# A nanobody against a helical face of a Clostridium MazG-like protein

The nanobody covered a helical surface of a MazG-like family protein from Clostridium, where leucines, valines and small residues lay between charged side chains. Structures and binding outcomes alike were computed from a model's assessment of the interface, not measured.

Target sequence: MENNQDLKIMVDDIEMLLDGILLSGVSVTLGGTLREVNRLAVSCDKFGLKEGASMLFKLEEALKMKRHSLNFDLDEVVKILAVLGSYVSLIKDKMKKL

Starting nanobody: QVQLQESGGGLVQAGGSLRLSCAVSGIAVSELVAYWYRQAPGKQRELVAIIFIPGRKVYADSAKGRFTISRDNTKNTVYLQMDNLKPEDTAVYYCNAVRNDVLYWGQGTQVTVSS

Backbone model:
């Protein structure tokens, strides 16, 4: 069961998160950012958006590698952000009434 | 099969303009997320601009108001229009694309902005 307003807020929050990560150049990811990624991943899962949740969990893992400074893969993070950004855009388009 | 070929780089005076092109073969540009990043000597790669499916654009602060990313489905090409260029824009610019969890990249094109 989905509340359309709650879903819209969550999707807008995800978009804002992705844009913030992109604008920071991925180089200044903070612990607060990781907590927000996890929160939105869990929220996506609760809304039944399994693909979105999976991508956000993958993003969380990739950003954790950056904090350890071991095997960080910038290309992997940008790839996840690219796919998530398009996913969010498509959901927002579908949420618009015709 | 899929190839990204950048062109349009070169030497330009500060305040000038360049348009970078990223010709795509093997896949339609409408099916991919495209982005430009740049790397100057001794610096980390910097995302410059990204265009999502179906068309939302995001720019780095250093690029906002001066650079425009776009794609032309007829020519199957991604563009980066760069206006009011500054010496700090000097870098190798790379075109990248993502489709279905697969990353494609180009070889890069040099942009040099003189004072």
């Amino acid at each position: 069961m989905e509340n359309n307003q709650d879903l819209k807020i969550m999707v807008d929050d995800i978009e804002m998160l992705l844009d913030g990560i992109l604008l920071s150049g991925v180089s200044v990811t903070l612990g607060g950012t990781l907590r927000e990624v996890n929160r939105l991943a869990v929220s996506c899962d609760k809304f039944g958006l399994k693909e979105g949740a999976s991508m956000l969990f993958k993003l969380e893992e990739a950003l954790k590698m950056k904090r350890h400074s071991l095997n960080f893969d910038l290309d992997e993070v940008v790839k996840i952000l690219a796919v998530l950004g398009s996913y969010v855009s498509l959901i927002k388009d579908k949420m618009k009434k015709l | 099969q899929v190839q990204l070929q950048e062109s349009g780089g070169g030497l330009v005076q500060a305040g000038g303009s360049l348009r970078l092109s990223c010709a795509v073969s093997g896949i339609a540009v409408s099916e991919l997320v495209a982005y430009w990043y740049r790397q100057a000597p001794g610096k980390q790669r910097e995302l410059v601009a990204i265009i999502f499916i179906p068309g939302r654009k995001v720019y780095a602060d250093s690029a906002k108001g001066r650079f425009t990313i776009s794609r032309d489905n007829t020519k199957n090409t991604v563009y980066l229009q760069m206006d009011n260029l500054k010496p700090e824009d000097t870098a190798v610019y790379y075109c990248n694309a993502v489709r279905n969890d697969v990353l494609y990249w180009g070889q890069g094109t040099q942009v040099t902005v003189s004072s």

Numbering runs sequentially along each chain, without an antibody scheme. Every mutation was in the nanobody, and each variant was made from and compared with the parent, the best design up to that point.

## CDR2, the acidic patch and the helix face

R56F brought a large predicted loss. In the parent, R56 of CDR2 lay against target E15 and formed salt bridges with E15 and D19. The variant could not be placed reliably on the target, plausibly because a phenyl ring offers those carboxylates neither charge nor hydrogen bonds.

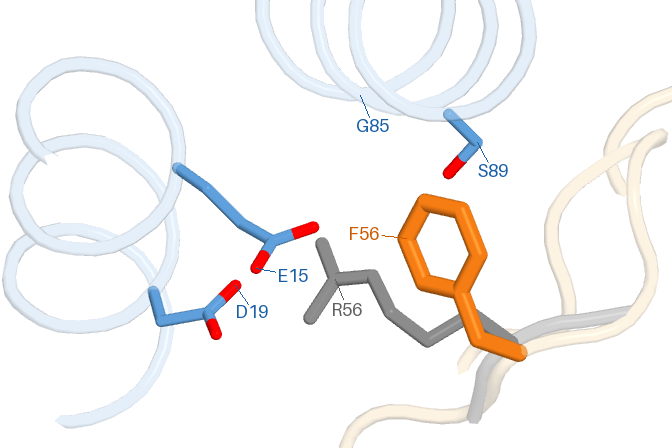
R56F overlaid on the parent's pose near target E15, D19, G85 and S89, with the old side chain gray, the new one orange and target residues blue. The close-ups each come from a single predicted structure, whose polar contacts are dashed; the text goes by what most predictions agree on, which may be fewer bonds.

I53N and K57Q in CDR2, with N100G in CDR3, left predicted binding about the same. I53 had made a backbone hydrogen bond to target S86, whereas N53 only grazed S86 and S89. Position 57 had no lasting contact either way, and G100 newly brushed target V83. Small effects may have cancelled, and the parent was retained.

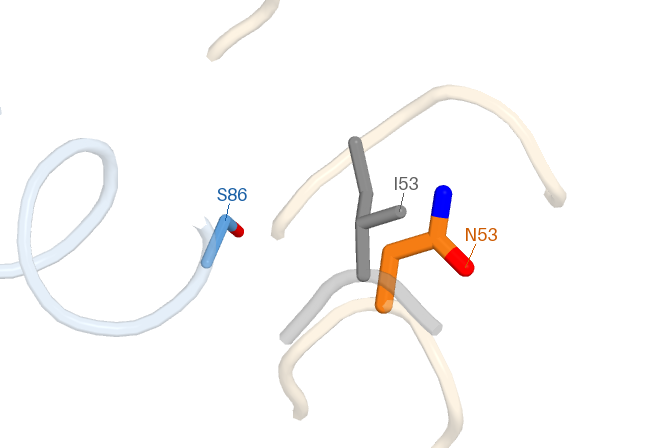
I53N beside target S86.

F52S was predicted to bind far worse. The CDR2 phenylalanine had rested on target A82 and G85, and with serine the model found no dependable pose. Such small target residues leave room for a ring to lie close to the helix, a space serine probably could not fill.

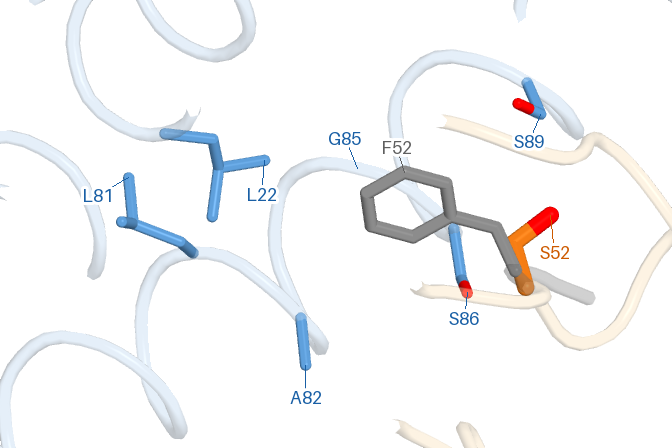
F52S overlaid on the parent's pose, with target L22, L81, A82, G85, S86 and S89.

I50K underperformed heavily in silico. I50, also in CDR2, had contacted target A82, while the variant's placement was uncertain. Lysine would likely put a charge in nonpolar surroundings with nothing to repay the loss of its water.

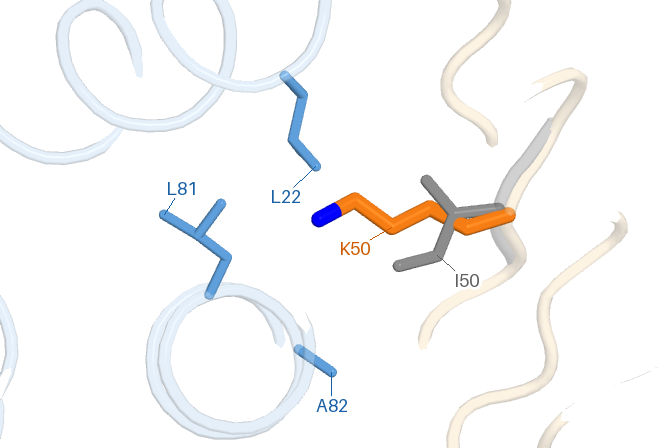
I50K overlaid on the parent's pose, with target L22, L81 and A82.

R56Y gave a large predicted loss. It removed the salt bridges to target E15 and D19, and no convincing complex emerged. A hydroxyl on the ring was apparently no substitute for arginine's charge.

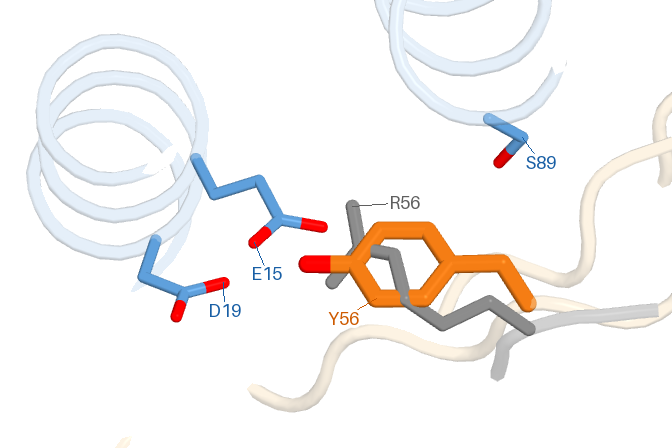
R56Y near target E15, D19 and S89.

## Around target V78 and K79

Y35D in CDR1, combined with I53L and V58Y in CDR2, was predicted to bind much worse. The original residues had met target V78, S86 and L23, respectively, but the variant had no trustworthy pose. Aspartate beside nonpolar V78 or a bulky ring beside L23 could have been responsible, though no mutation was isolated.

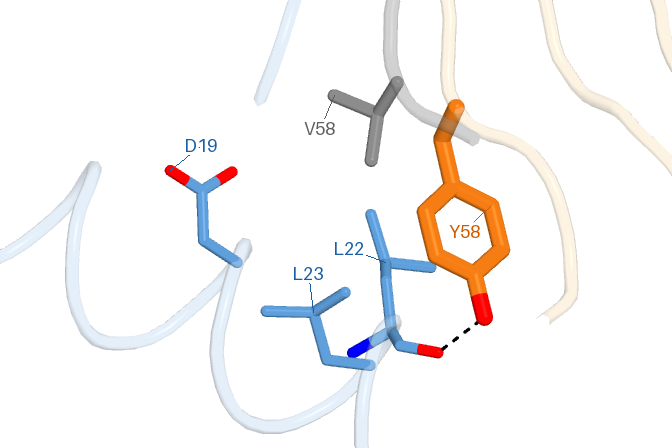
V58Y near target D19, L22 and L23.

V98Q underperformed in silico. This CDR3 valine had touched target K79 and A82; glutamine stayed against K79 and hydrogen-bonded to its backbone, but left A82. Elsewhere, nanobody F52 gained target S86, nanobody P54 gained S89 and L90, and framework R45 lost target L74. The new contacts seemingly did not make up for the nonpolar fit that was lost.

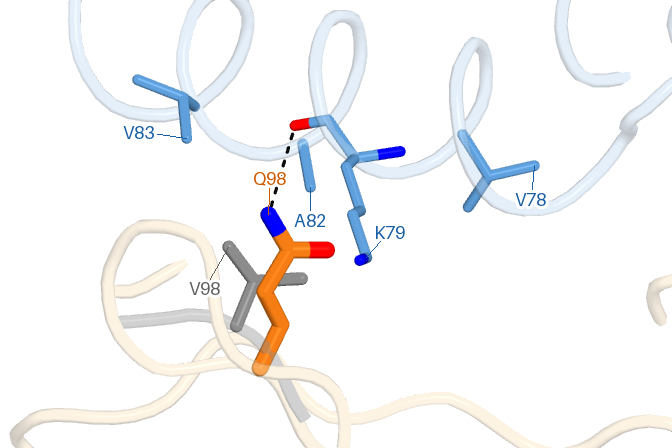
V98Q among target V78, K79, A82 and V83.

N100G, V102D and L103M, all in CDR3, together gave a predicted gain. L103 had contacted target D75, and M103 extended this to V78 and K79. G100 lightly met K79 and V83, where asparagine had made no stable contact, while position 102 remained at the fringe of K79. In the framework, L47 gained target L23, and R45 lost both L74 and its salt bridge to D75. Methionine's flexible reach was an attractive explanation, but the credit belonged to the set, which was carried into the new parent.

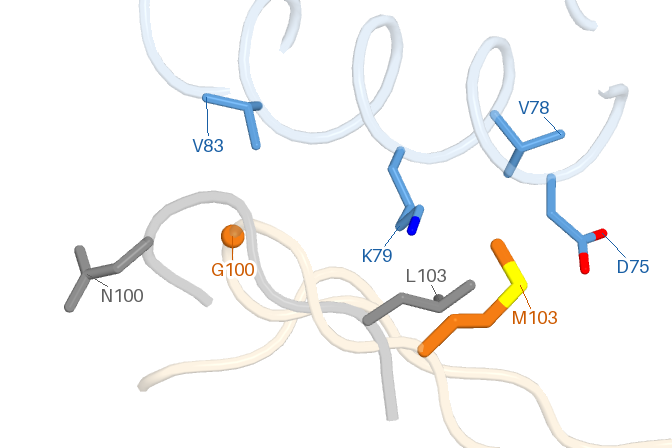
L103M and N100G with target D75, V78, K79 and V83.

## CDR2 along target E15 to L23

R56Y and Y59I in CDR2, with M103Y in CDR3, were predicted to bind far worse. The parent's R56 salt bridges, the glancing contact of Y59 with target L23 and the reach of M103 across D75, V78 and K79 gave way to an unresolved pose. R56Y had been enough for such a loss alone, so little could be learned about the other mutations.

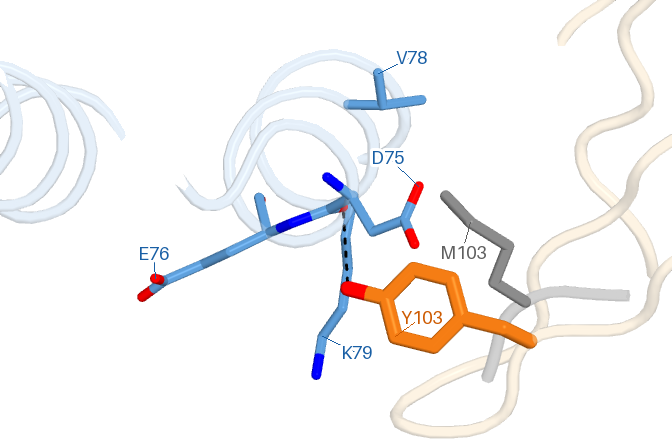
M103Y near target D75, E76, V78 and K79.

I53N, R56D and Y59Q together produced a large predicted loss. These CDR2 positions had faced target S86, the E15 and D19 pair, and L23, and the variant could not be positioned with confidence. Repulsion between D56 and the acidic patch was the likeliest cause, although it was not tested separately.

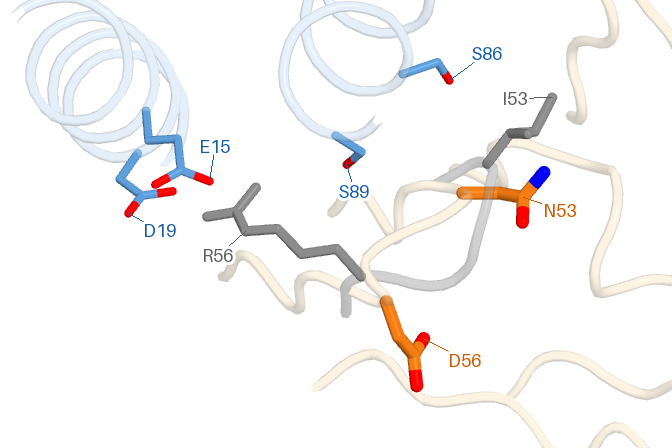
R56D and I53N with target E15, D19, S86 and S89.

V58A fell far behind the parent in silico. Valine had sat against target L23, whereas alanine made only a faint contact with D19. A methyl group was presumably too short to cover the leucine.

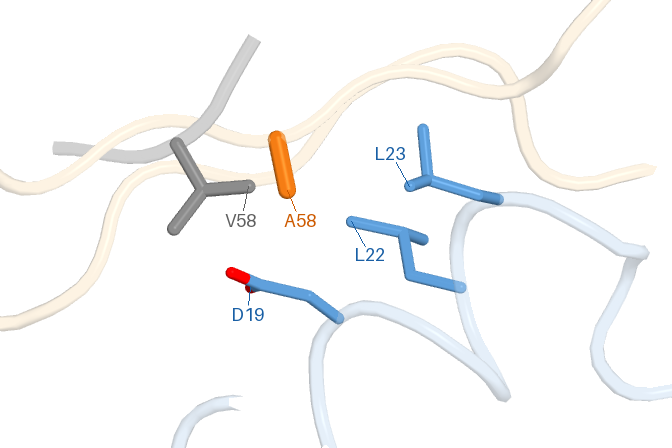
V58A beside target D19, L22 and L23.

R56Q was predicted to bind much worse. Glutamine can donate hydrogen bonds but cannot reproduce the salt bridges to target E15 and D19, and the model settled on no reliable arrangement. With aromatic and polar replacements alike faring badly, the site appeared to need arginine's positive charge, and perhaps its length.

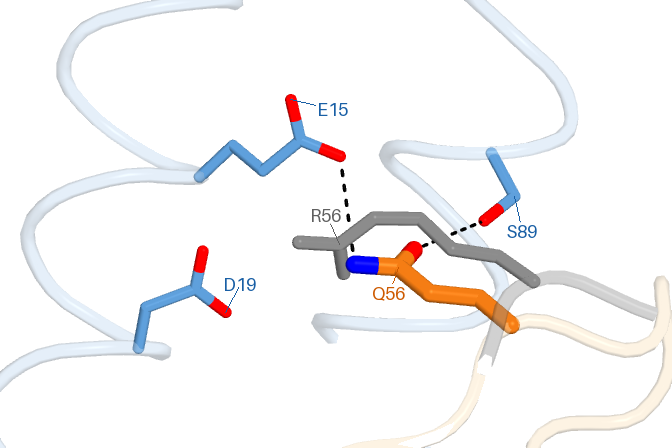
R56Q near target E15, D19 and S89.

V58L outperformed the parent in silico and was kept. Where valine had reached only target L23, leucine contacted D19, L22 and L23, although nanobody F52 lost its contact with A82. Taken with the alanine result, this suggested that a somewhat longer aliphatic side chain filled this hydrophobic site more fully.

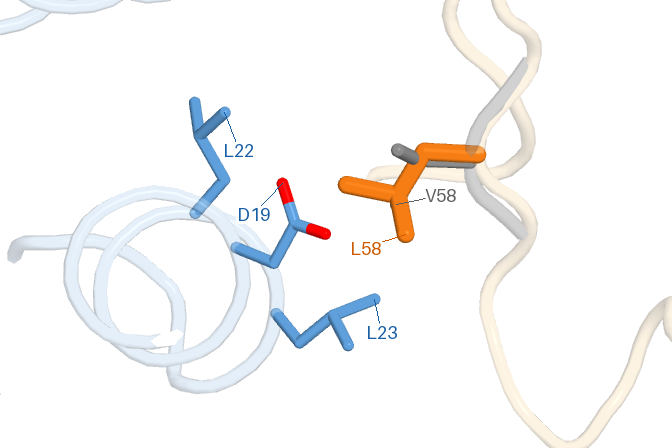
V58L beside target D19, L22 and L23.

## CDR1 and neighboring CDR2 positions

A34V made no appreciable difference to predicted binding, and the parent stayed. Neither residue at this CDR1 position had a persistent target contact, consistent with a side chain pointing away from the interface.

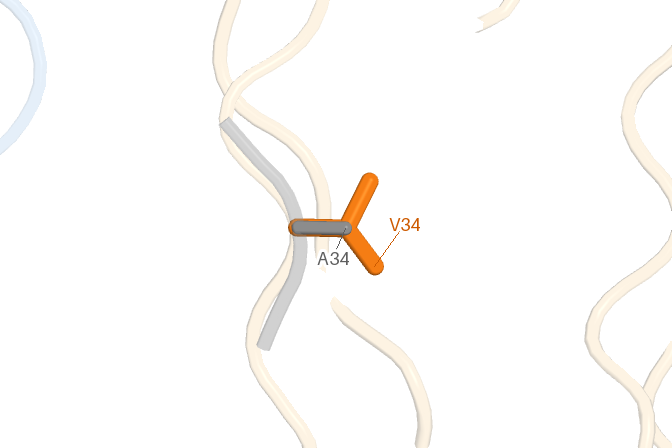
A34V, with no target residue close enough to be drawn.

Y35R, L58M and D101N, spread over the three CDRs, caused a large predicted loss. In the parent, Y35 contacted target V78 and A82, L58 covered D19, L22 and L23, and D101 made a backbone hydrogen bond to K79. The variant yielded no credible pose. Arginine on a nonpolar patch near target K79 was a reasonable suspect, but the effects could not be separated.

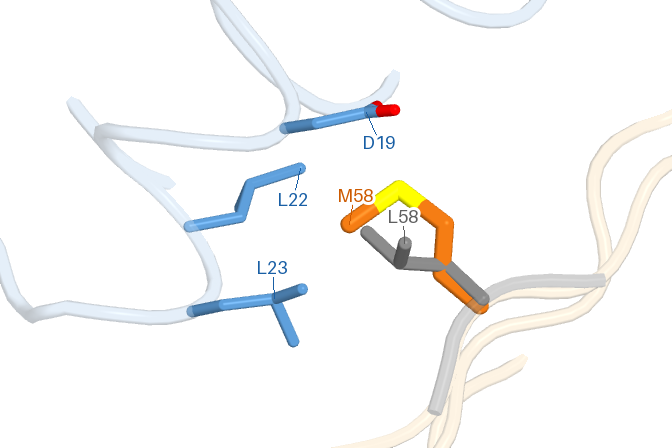
L58M near target D19, L22 and L23.

I53N, this time alone, was predicted to bind worse. Asparagine kept the backbone hydrogen bond to target S86 and also leaned against that residue, but nanobody R56 lost a hydrogen bond it had in this parent to target S89. The mutation may have shifted CDR2 a little. Its earlier appearance in a neutral variant had involved a different parent and accompanying mutations, which could have masked a cost.

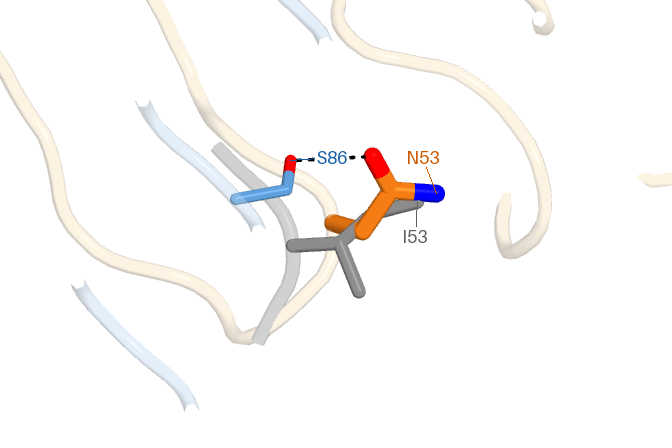
I53N beside target S86.

Y35M gave a predicted gain and was adopted. Tyrosine had contacted target V78 and A82, methionine kept only V78, and nanobody I50 lost a contact with target L22. The contacts did not explain the improvement, though a slimmer, flexible side chain may have seated more easily.

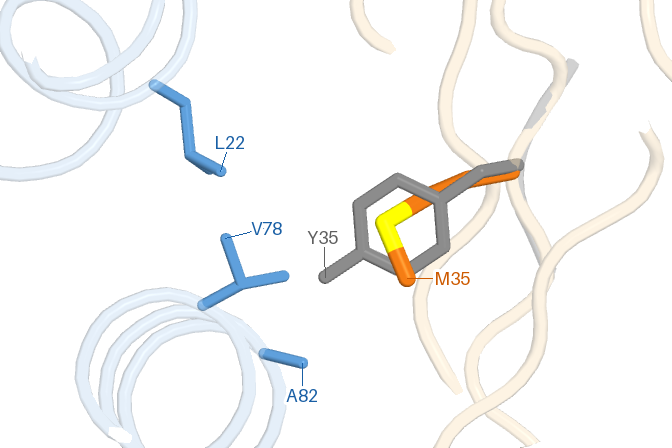
Y35M with target L22, V78 and A82.

## The complex as a whole

The best design carried Y35M, V58L, N100G, V102D and L103M. It was predicted to bind far better than the starting nanobody, and its interface was modelled with confidence.

Final nanobody: QVQLQESGGGLVQAGGSLRLSCAVSGIAVSELVAMWYRQAPGKQRELVAIIFIPGRKLYADSAKGRFTISRDNTKNTVYLQMDNLKPEDTAVYYCNAVRGDDMYWGQGTQVTVSS

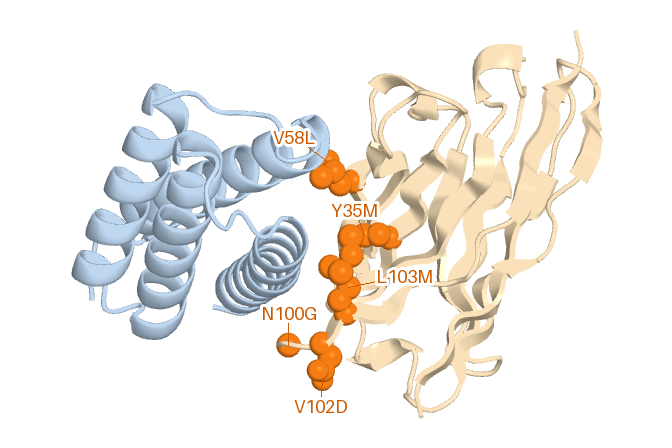
The final complex, with the target pale blue, the nanobody pale orange and side chains that differ from the start as orange spheres.

The predictions favored a nonpolar center with a positive charge at its acidic edge. That charge came from nanobody R56, which paired with target E15 and D19 and hydrogen-bonded to S89. The center called for an aromatic ring at nanobody position 52, over target L22, G85 and S86, and leucine at 58, against D19 and L23. Isoleucine was preferred at 50 and 53, and valine at 98 beside target K79 and A82. Methionine suited position 35 against target V78 and, as part of the CDR3 set, position 103 across D75, V78 and K79. Nanobody V33, L47, P54 and D101 completed the interface, though none was varied alone.

The predictions argued against removing the charge at 56, shrinking 52 or 58, putting lysine at 50, or trading the aliphatic residues at 53 and 98 for amides. Charged residues at 35 also looked unpromising, although they were tried only in combination.